The starting nanobody covered a surface near the N terminus of a bacterial DUF465 domain-containing protein: a short loop, then a helical face mixing hydrophobic, polar and charged side chains. All structures and binding outcomes here were computer predictions, and none was measured.

Target: MLTPRDHLLTNHEEFRRLAQEHTQYSQRLEVLTQKRYLSEDEKLEEVRLKKLKLRLKDQMESIERQFRQQYGVNVA

Starting nanobody: QVQLQESGGGLVQPGGSLRLSCAASGSISSFALLGWYRQPPGKQREWVATINSRGNTLYADSVKGRFAISRDNAKNTVYLQMNDLKPEDTAVYYCNAYSLTYTSWGQGTQVTVSS

Modelled complex:
């Protein structure tokens, strides 16, 4: 039925934004990973995007934990 | 990007019904979530109903049992059936489509429930 993620995407505006940003960073990283040569700016961008992706993942996991703690018995 | 346009709003008496339609300019099957929001006069926009790509639905407590969201992928249209309307349902109703790459909003349709 509806997953905890579906509930958050429906009811949690910040979670929706974080999920879209995570996807955008993943897509940009895929482009950089496929390039034969990276400029110095692109090398710095790749490092920054990896760090930002990890931060977004941590934020999303924190929100999911809070949701499950509050509603886990009623949703599970 | 897919564009959304609502229709079906209007003036209705308490206890009446309306069916809102949200026509999309392209395929709706790729969106993770389709939904309806509303903005009552002088208040913030609030969530009303959502339907996911598998057809599962979720509703705000204030509309449960009275409203039903549905979708027709062949017609690229999302619907909101509103029954037993109350004055507090008066608002501009917005259609929303969400994917991991972008979000699309309709322009809104006015629903007025007058006692």
């Amino acid at each position: 039925m509806l997953t905890p993620r579906d509930h958050l995407l429906t009811n949690h505006e910040e979670f929706r934004r974080l999920a879209q940003e995570h996807t955008q960073y993943s897509q940009r990283l895929e482009v950089l990973t496929q390039k034969r040569y990276l400029s110095e700016d692109e090398k710095l961008e790749e490092v920054r995007l990896k760090k930002l992706k990890l931060r977004l993942k941590d934020q999303m996991e924190s929100i999911e934990r809070q949701f499950r703690q509050q509603y886990g018995v009623n949703v599970a | 990007q897919v564009q959304l346009q609502e229709s079906g709003g209007g003036l209705v008496q308490p206890g009446g019904s309306l069916r809102l339609s949200c026509a999309a300019s392209g395929s709706i099957s790729s969106f993770a979530l389709l939904g309806w929001y509303r903005q009552p006069p002088g208040k913030q926009r609030e969530w009303v109903a959502t339907i996911n790509s598998r057809g599962n639905t979720l509703y705000a407590d204030s509309v449960k049992g009275r409203f039903a969201i549905s979708r027709d992928n062949a017609k690229n249209t999302v619907y909101l059936q509103m029954n037993d309307l109350k004055p507090e349902d008066t608002a501009v109703y917005y259609c929303n489509a969400y994917s991991l790459t972008y979000t699309s909003w309709g322009q809104g349709t006015q629903v007025t429930v007058s006692s």

Residues are numbered sequentially along each chain, without an antibody numbering scheme. The binder's CDR2 lay over target M1, L2, D6, H7 and T10, its CDR1 touched L9, and its CDR3 ran along R16, A19, Q20 and T23. Each design was compared with its parent, the best sequence up to that point.

## Design 1: T103N

T103N, in CDR3, was predicted to weaken binding. The threonine had hydrogen-bonded to target Q20, and the mutant could not be placed reliably. Asparagine also forms hydrogen bonds, but its different reach may not have suited this parent's arrangement.

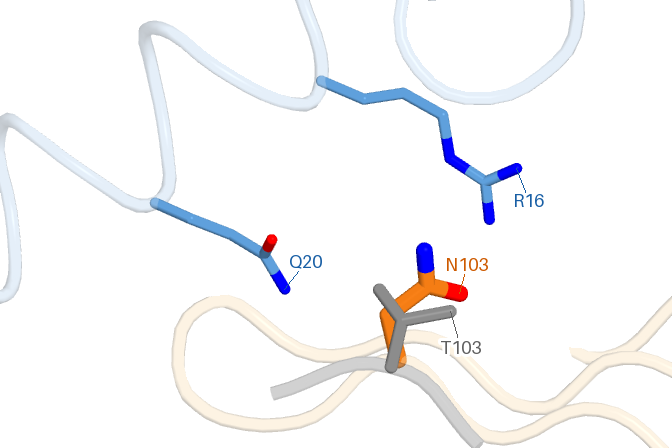
T103N near target R16 and Q20, with the old side chain gray, the new one orange and target residues blue. In every panel, a dashed line is a polar contact in that particular model; a bond that most other predictions lack is treated as absent in the text.

## Design 2: N96R and Y98N

Together, N96R and Y98N were predicted to weaken binding greatly, leaving the complex uncertain. In CDR3, N96 had grazed target R16, while Y98 lay against L9, R16 and Q20 and hydrogen-bonded to the R16 backbone. Losing the ring or bringing two positive charges together could each have been responsible.

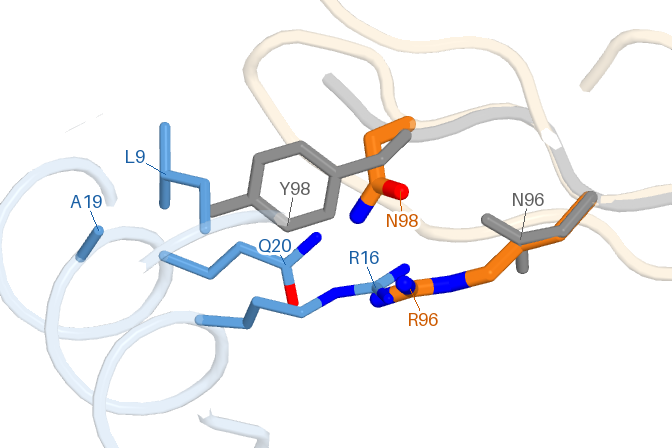
Y98N and N96R laid onto the parent's pose, with target L9, R16, A19 and Q20.

## Design 3: T50V and N96R

This pair, T50V and N96R, was predicted to weaken binding, and no dependable arrangement emerged. Binder T50, in CDR2, had rested against target T10. Valine keeps threonine's shape but lacks its hydroxyl, and R96 again risked repelling target R16. The two effects could not be separated.

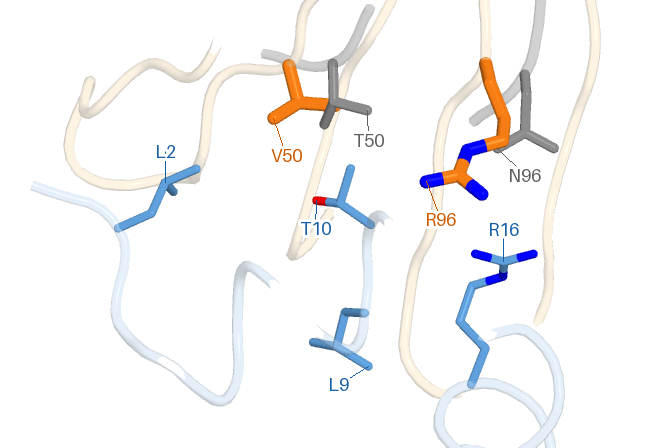
N96R and T50V with target L2, L9, T10 and R16.

## Design 4: Y98L and L100G

Y98L with L100G was predicted to weaken binding sharply. Besides the broad contact of Y98, the parent had L100 against target A19 and T23. The mutant's position was unresolved, perhaps because smaller side chains covered less of the helix and glycine loosened CDR3.

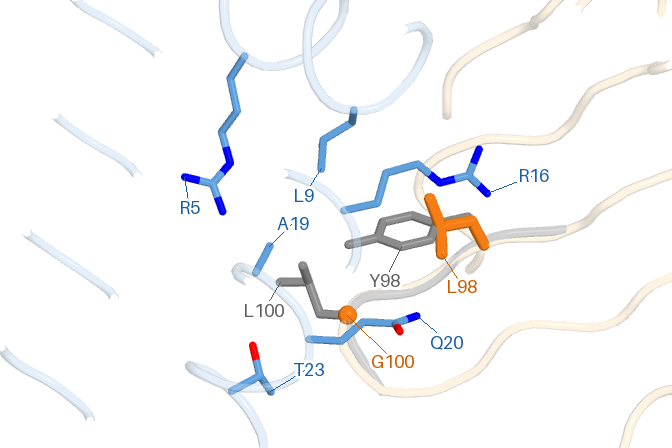
Y98L and L100G laid onto the parent's pose, with target R5, L9, R16, A19, Q20 and T23.

## Design 5: T57D

The CDR2 mutation T57D was predicted to weaken binding and left the placement in doubt. T57 had only brushed target L2, so the contacts did not explain the result.

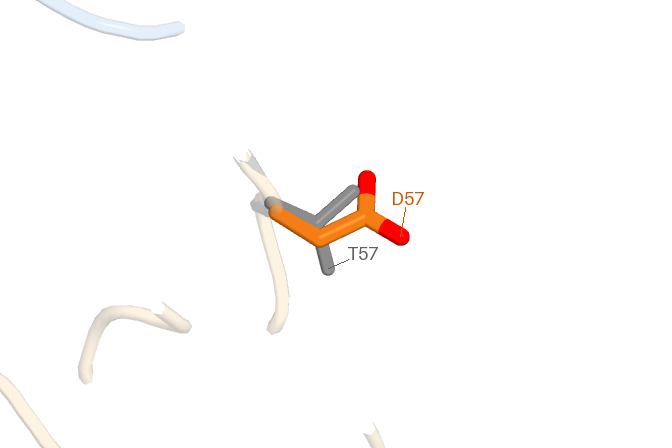
T57D laid onto the parent's pose, with no target residue close enough to be drawn.

## Design 6: N52W

N52W was predicted to weaken binding substantially. This CDR2 asparagine had hydrogen-bonded to target D6, and the mutant yielded no trustworthy complex. Tryptophan was probably too bulky for a spot that had held a small polar group.

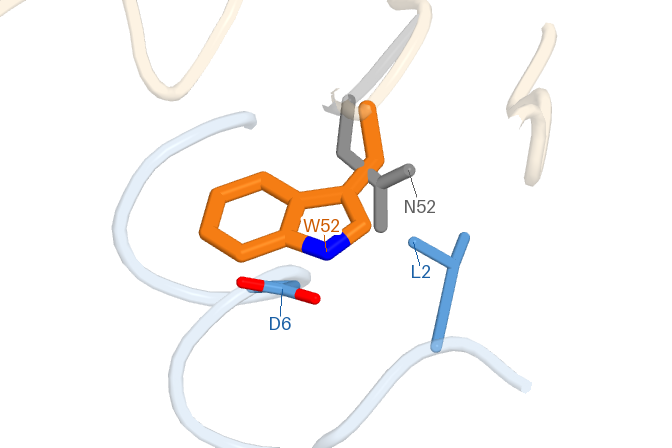
N52W laid onto the parent's pose, with target L2 and D6.

## Design 7: Y98T and T103S

Combining Y98T and T103S was predicted to weaken binding greatly, with no clear fit to the target. Serine kept a hydroxyl that might have reached target Q20, but threonine could hardly span L9 to Q20 as tyrosine had. The lost ring was the likelier cause, though it was not isolated.

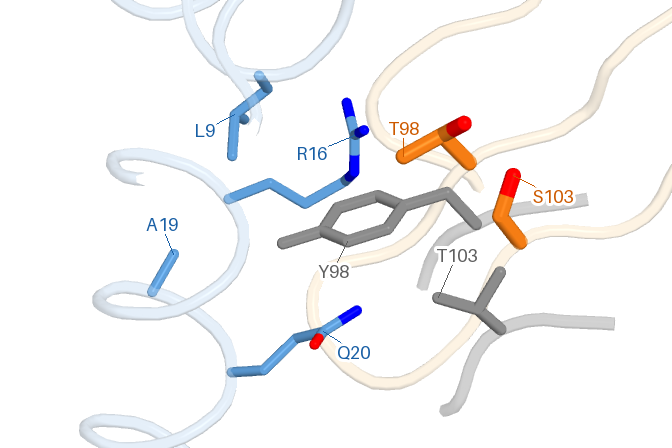
Y98T and T103S with target L9, R16, A19 and Q20.

## Design 8: A32K and L33V

In CDR1, A32K and L33V were predicted to strengthen binding. A32 had made no lasting contact, whereas K32 reached target L9, plausibly through the hydrocarbon part of its long side chain. V33 kept the leucine's contact with L9 and added T10. Either mutation may have helped, and both were carried into the new parent.

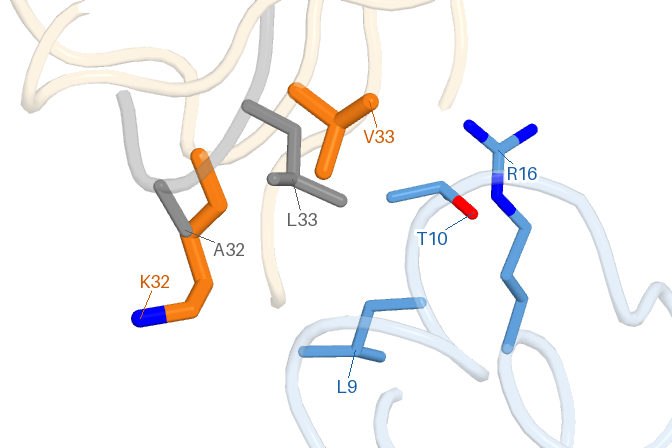
L33V and A32K with target L9, T10 and R16.

## Design 9: Y98R and Y102G

Y98R plus Y102G was predicted to weaken binding severely, and the complex became uncertain. Y98 had still lain across target L9, R16 and Q20, while Y102, also in CDR3, just grazed Q20. Arginine may have been repelled by R16, and glycine may have made the loop too flexible.

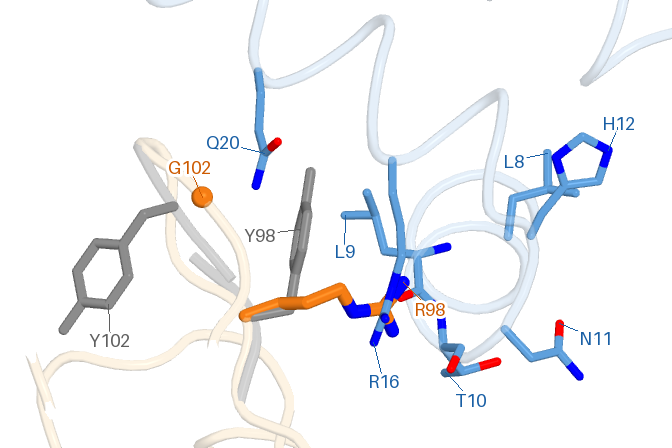
Y98R and Y102G laid onto the parent's pose, with target L8 through H12, R16 and Q20.

## Design 10: T50S and L100I

T50S and L100I were predicted to weaken binding greatly. Binder T50 had touched target T10, and L100 had touched A19 and T23. Dropping a methyl group and moving a branch point are modest changes, and the old contacts did not explain why no reliable complex remained.

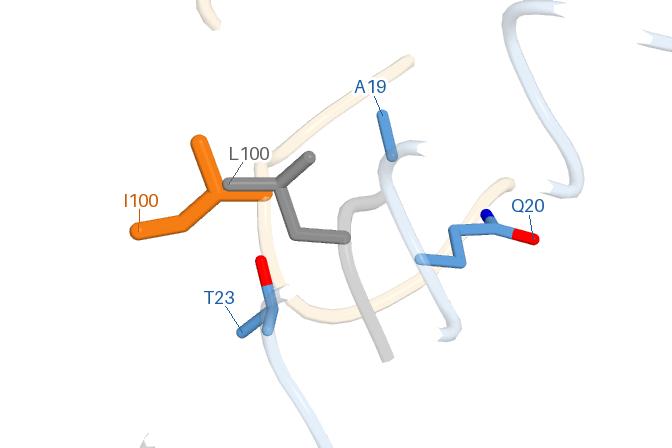
L100I with target A19, Q20 and T23.

## Design 11: N96R and T103Q

N96R paired with T103Q was predicted to weaken binding sharply, leaving the fit unresolved. In this parent, N96 hydrogen-bonded to target R16 and T103 to Q20. Arginine cannot accept a hydrogen bond from R16 through its side chain, and glutamine may have overreached, so both links were at risk.

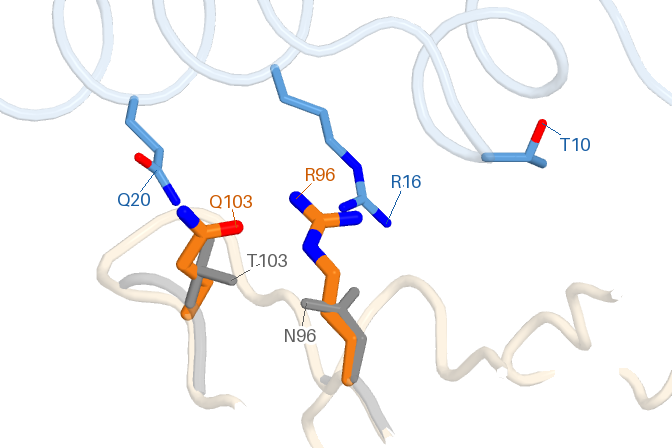
N96R and T103Q laid onto the parent's pose, with target T10, R16 and Q20.

## Design 12: L58P and T103N

L58P and T103N together were predicted to strengthen binding, and both were kept. The nanobody shifted on the target. In CDR2, L58 had touched target L2 and H7, whereas P58 met T10. N103 traded the threonine's hydrogen bond to Q20 for contact with Q20, T23 and Q24, and its backbone hydrogen-bonded to Q27.

Elsewhere, binder K32 gained a salt bridge with target D6, framework Y37 hydrogen-bonded to Q20, and framework W47 moved from N11 to E13. Binder V33 and T50 lost touch with T10. Since T103N alone had been unfavorable in the starting sequence, its value probably depended on P58, the CDR1 mutations or both.

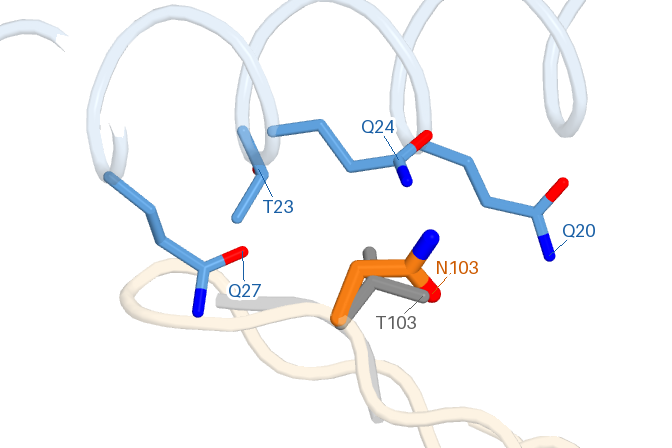
T103N with target Q20, T23, Q24 and Q27, the old binder laid onto the new pose.

## Design 13: N56W and N103W

Introducing N56W and N103W was predicted to weaken binding greatly, and the nanobody could not be positioned with confidence. N56, in CDR2, had skimmed target L2 and T10, while N103 sat closely among Q20, T23, Q24 and Q27. A large ring may have crowded that polar patch, though W56 could also have contributed.

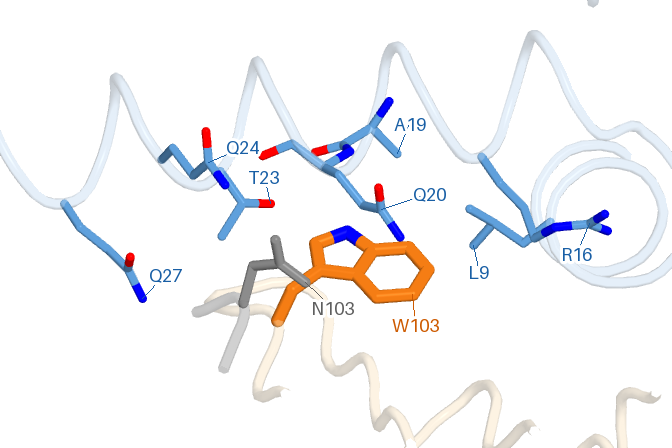
N103W with target L9, R16, A19, Q20, T23, Q24 and Q27.

## Design 14: V33T and S99G

V33T with S99G was predicted to weaken binding substantially, giving no dependable complex. V33 had rested against target L9, and S99 had lightly touched T23. A hydroxyl beside the hydrophobic L9, a more flexible CDR3, or both might have been the cost.

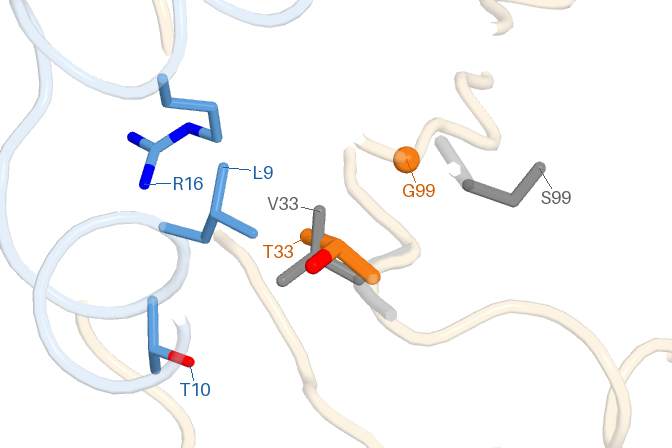
V33T and S99G laid onto the parent's pose, with target L9, T10 and R16.

## Design 15: Y98W and Y102G

Y98W and Y102G were predicted to weaken binding severely, and the arrangement was again doubtful. Y98 had been lying against target L9, A19, Q20 and T23, with a hydrogen bond to T23, while Y102 grazed T23 and Q27. Tryptophan is aromatic but larger and may not have fitted, although the glycine could equally have been responsible.

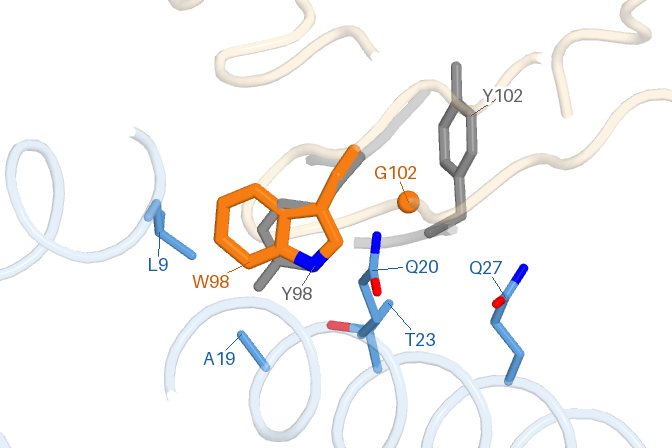
Y98W and Y102G laid onto the parent's pose, with target L9, A19, Q20, T23 and Q27.

## Design 16: L100P

L100P was predicted to strengthen binding and was retained. Like the leucine, P100 hydrogen-bonded through its backbone to target T23. Binder R54 gained contact with M1, while Y98 lost its contact and hydrogen bond with T23. These exchanges did not clearly explain the gain, but proline may have stiffened CDR3 in a suitable shape.

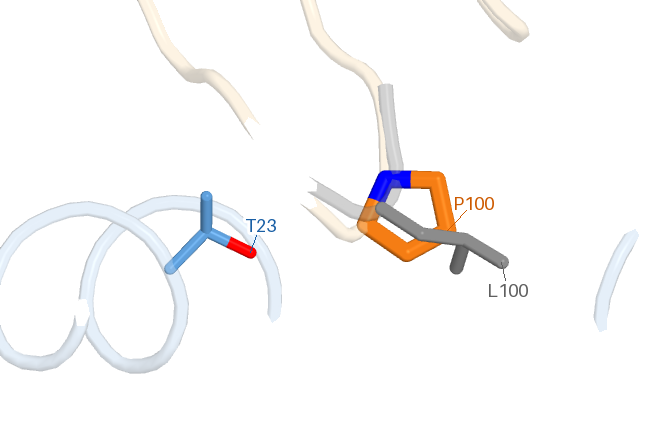
L100P with target T23.

## What the predictions favored

The best design carried A32K, L33V, L58P, L100P and T103N. It was predicted to bind far more strongly than the starting nanobody, with a confidently modelled interface.

Final nanobody: QVQLQESGGGLVQPGGSLRLSCAASGSISSFKVLGWYRQPPGKQREWVATINSRGNTPYADSVKGRFAISRDNAKNTVYLQMNDLKPEDTAVYYCNAYSPTYNSWGQGTQVTVSS

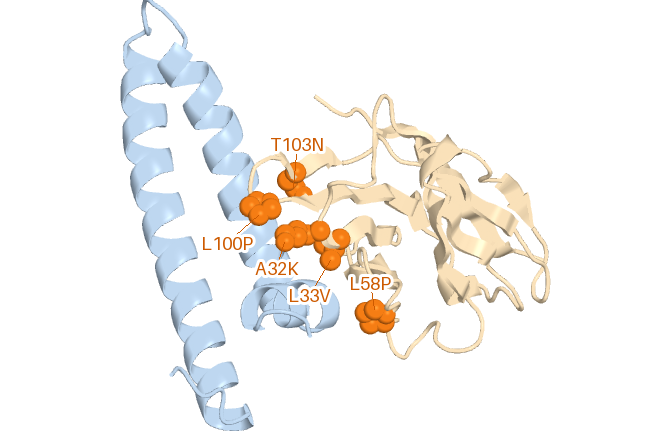
The final complex, with the target pale blue, the binder pale orange and side chains that differ from the start as orange spheres.

Toward the target's N terminus, the predictions favored nonpolar contact with L9, supplied by binder V33, Y98 and the stem of K32, whose positive tip paired with D6. Compact N52 and P58 met target T10, and binder R54 covered M1 and L2. Farther along, framework W47 lay against E13 and R16, and Y98 extended to A19 and Q20.

The polar end of the site favored hydrogen-bonding partners: binder Y37 for R16 and Q20, N96 for Q20, the P100 backbone for T23, and N103 for Q24 and Q27, with Y102 alongside Q27.

The predictions argued against tryptophan at binder position 52. They also disfavored replacing Y98, placing arginine at 96 near target R16, and adding glycine to CDR3, although those changes were only ever tested alongside others.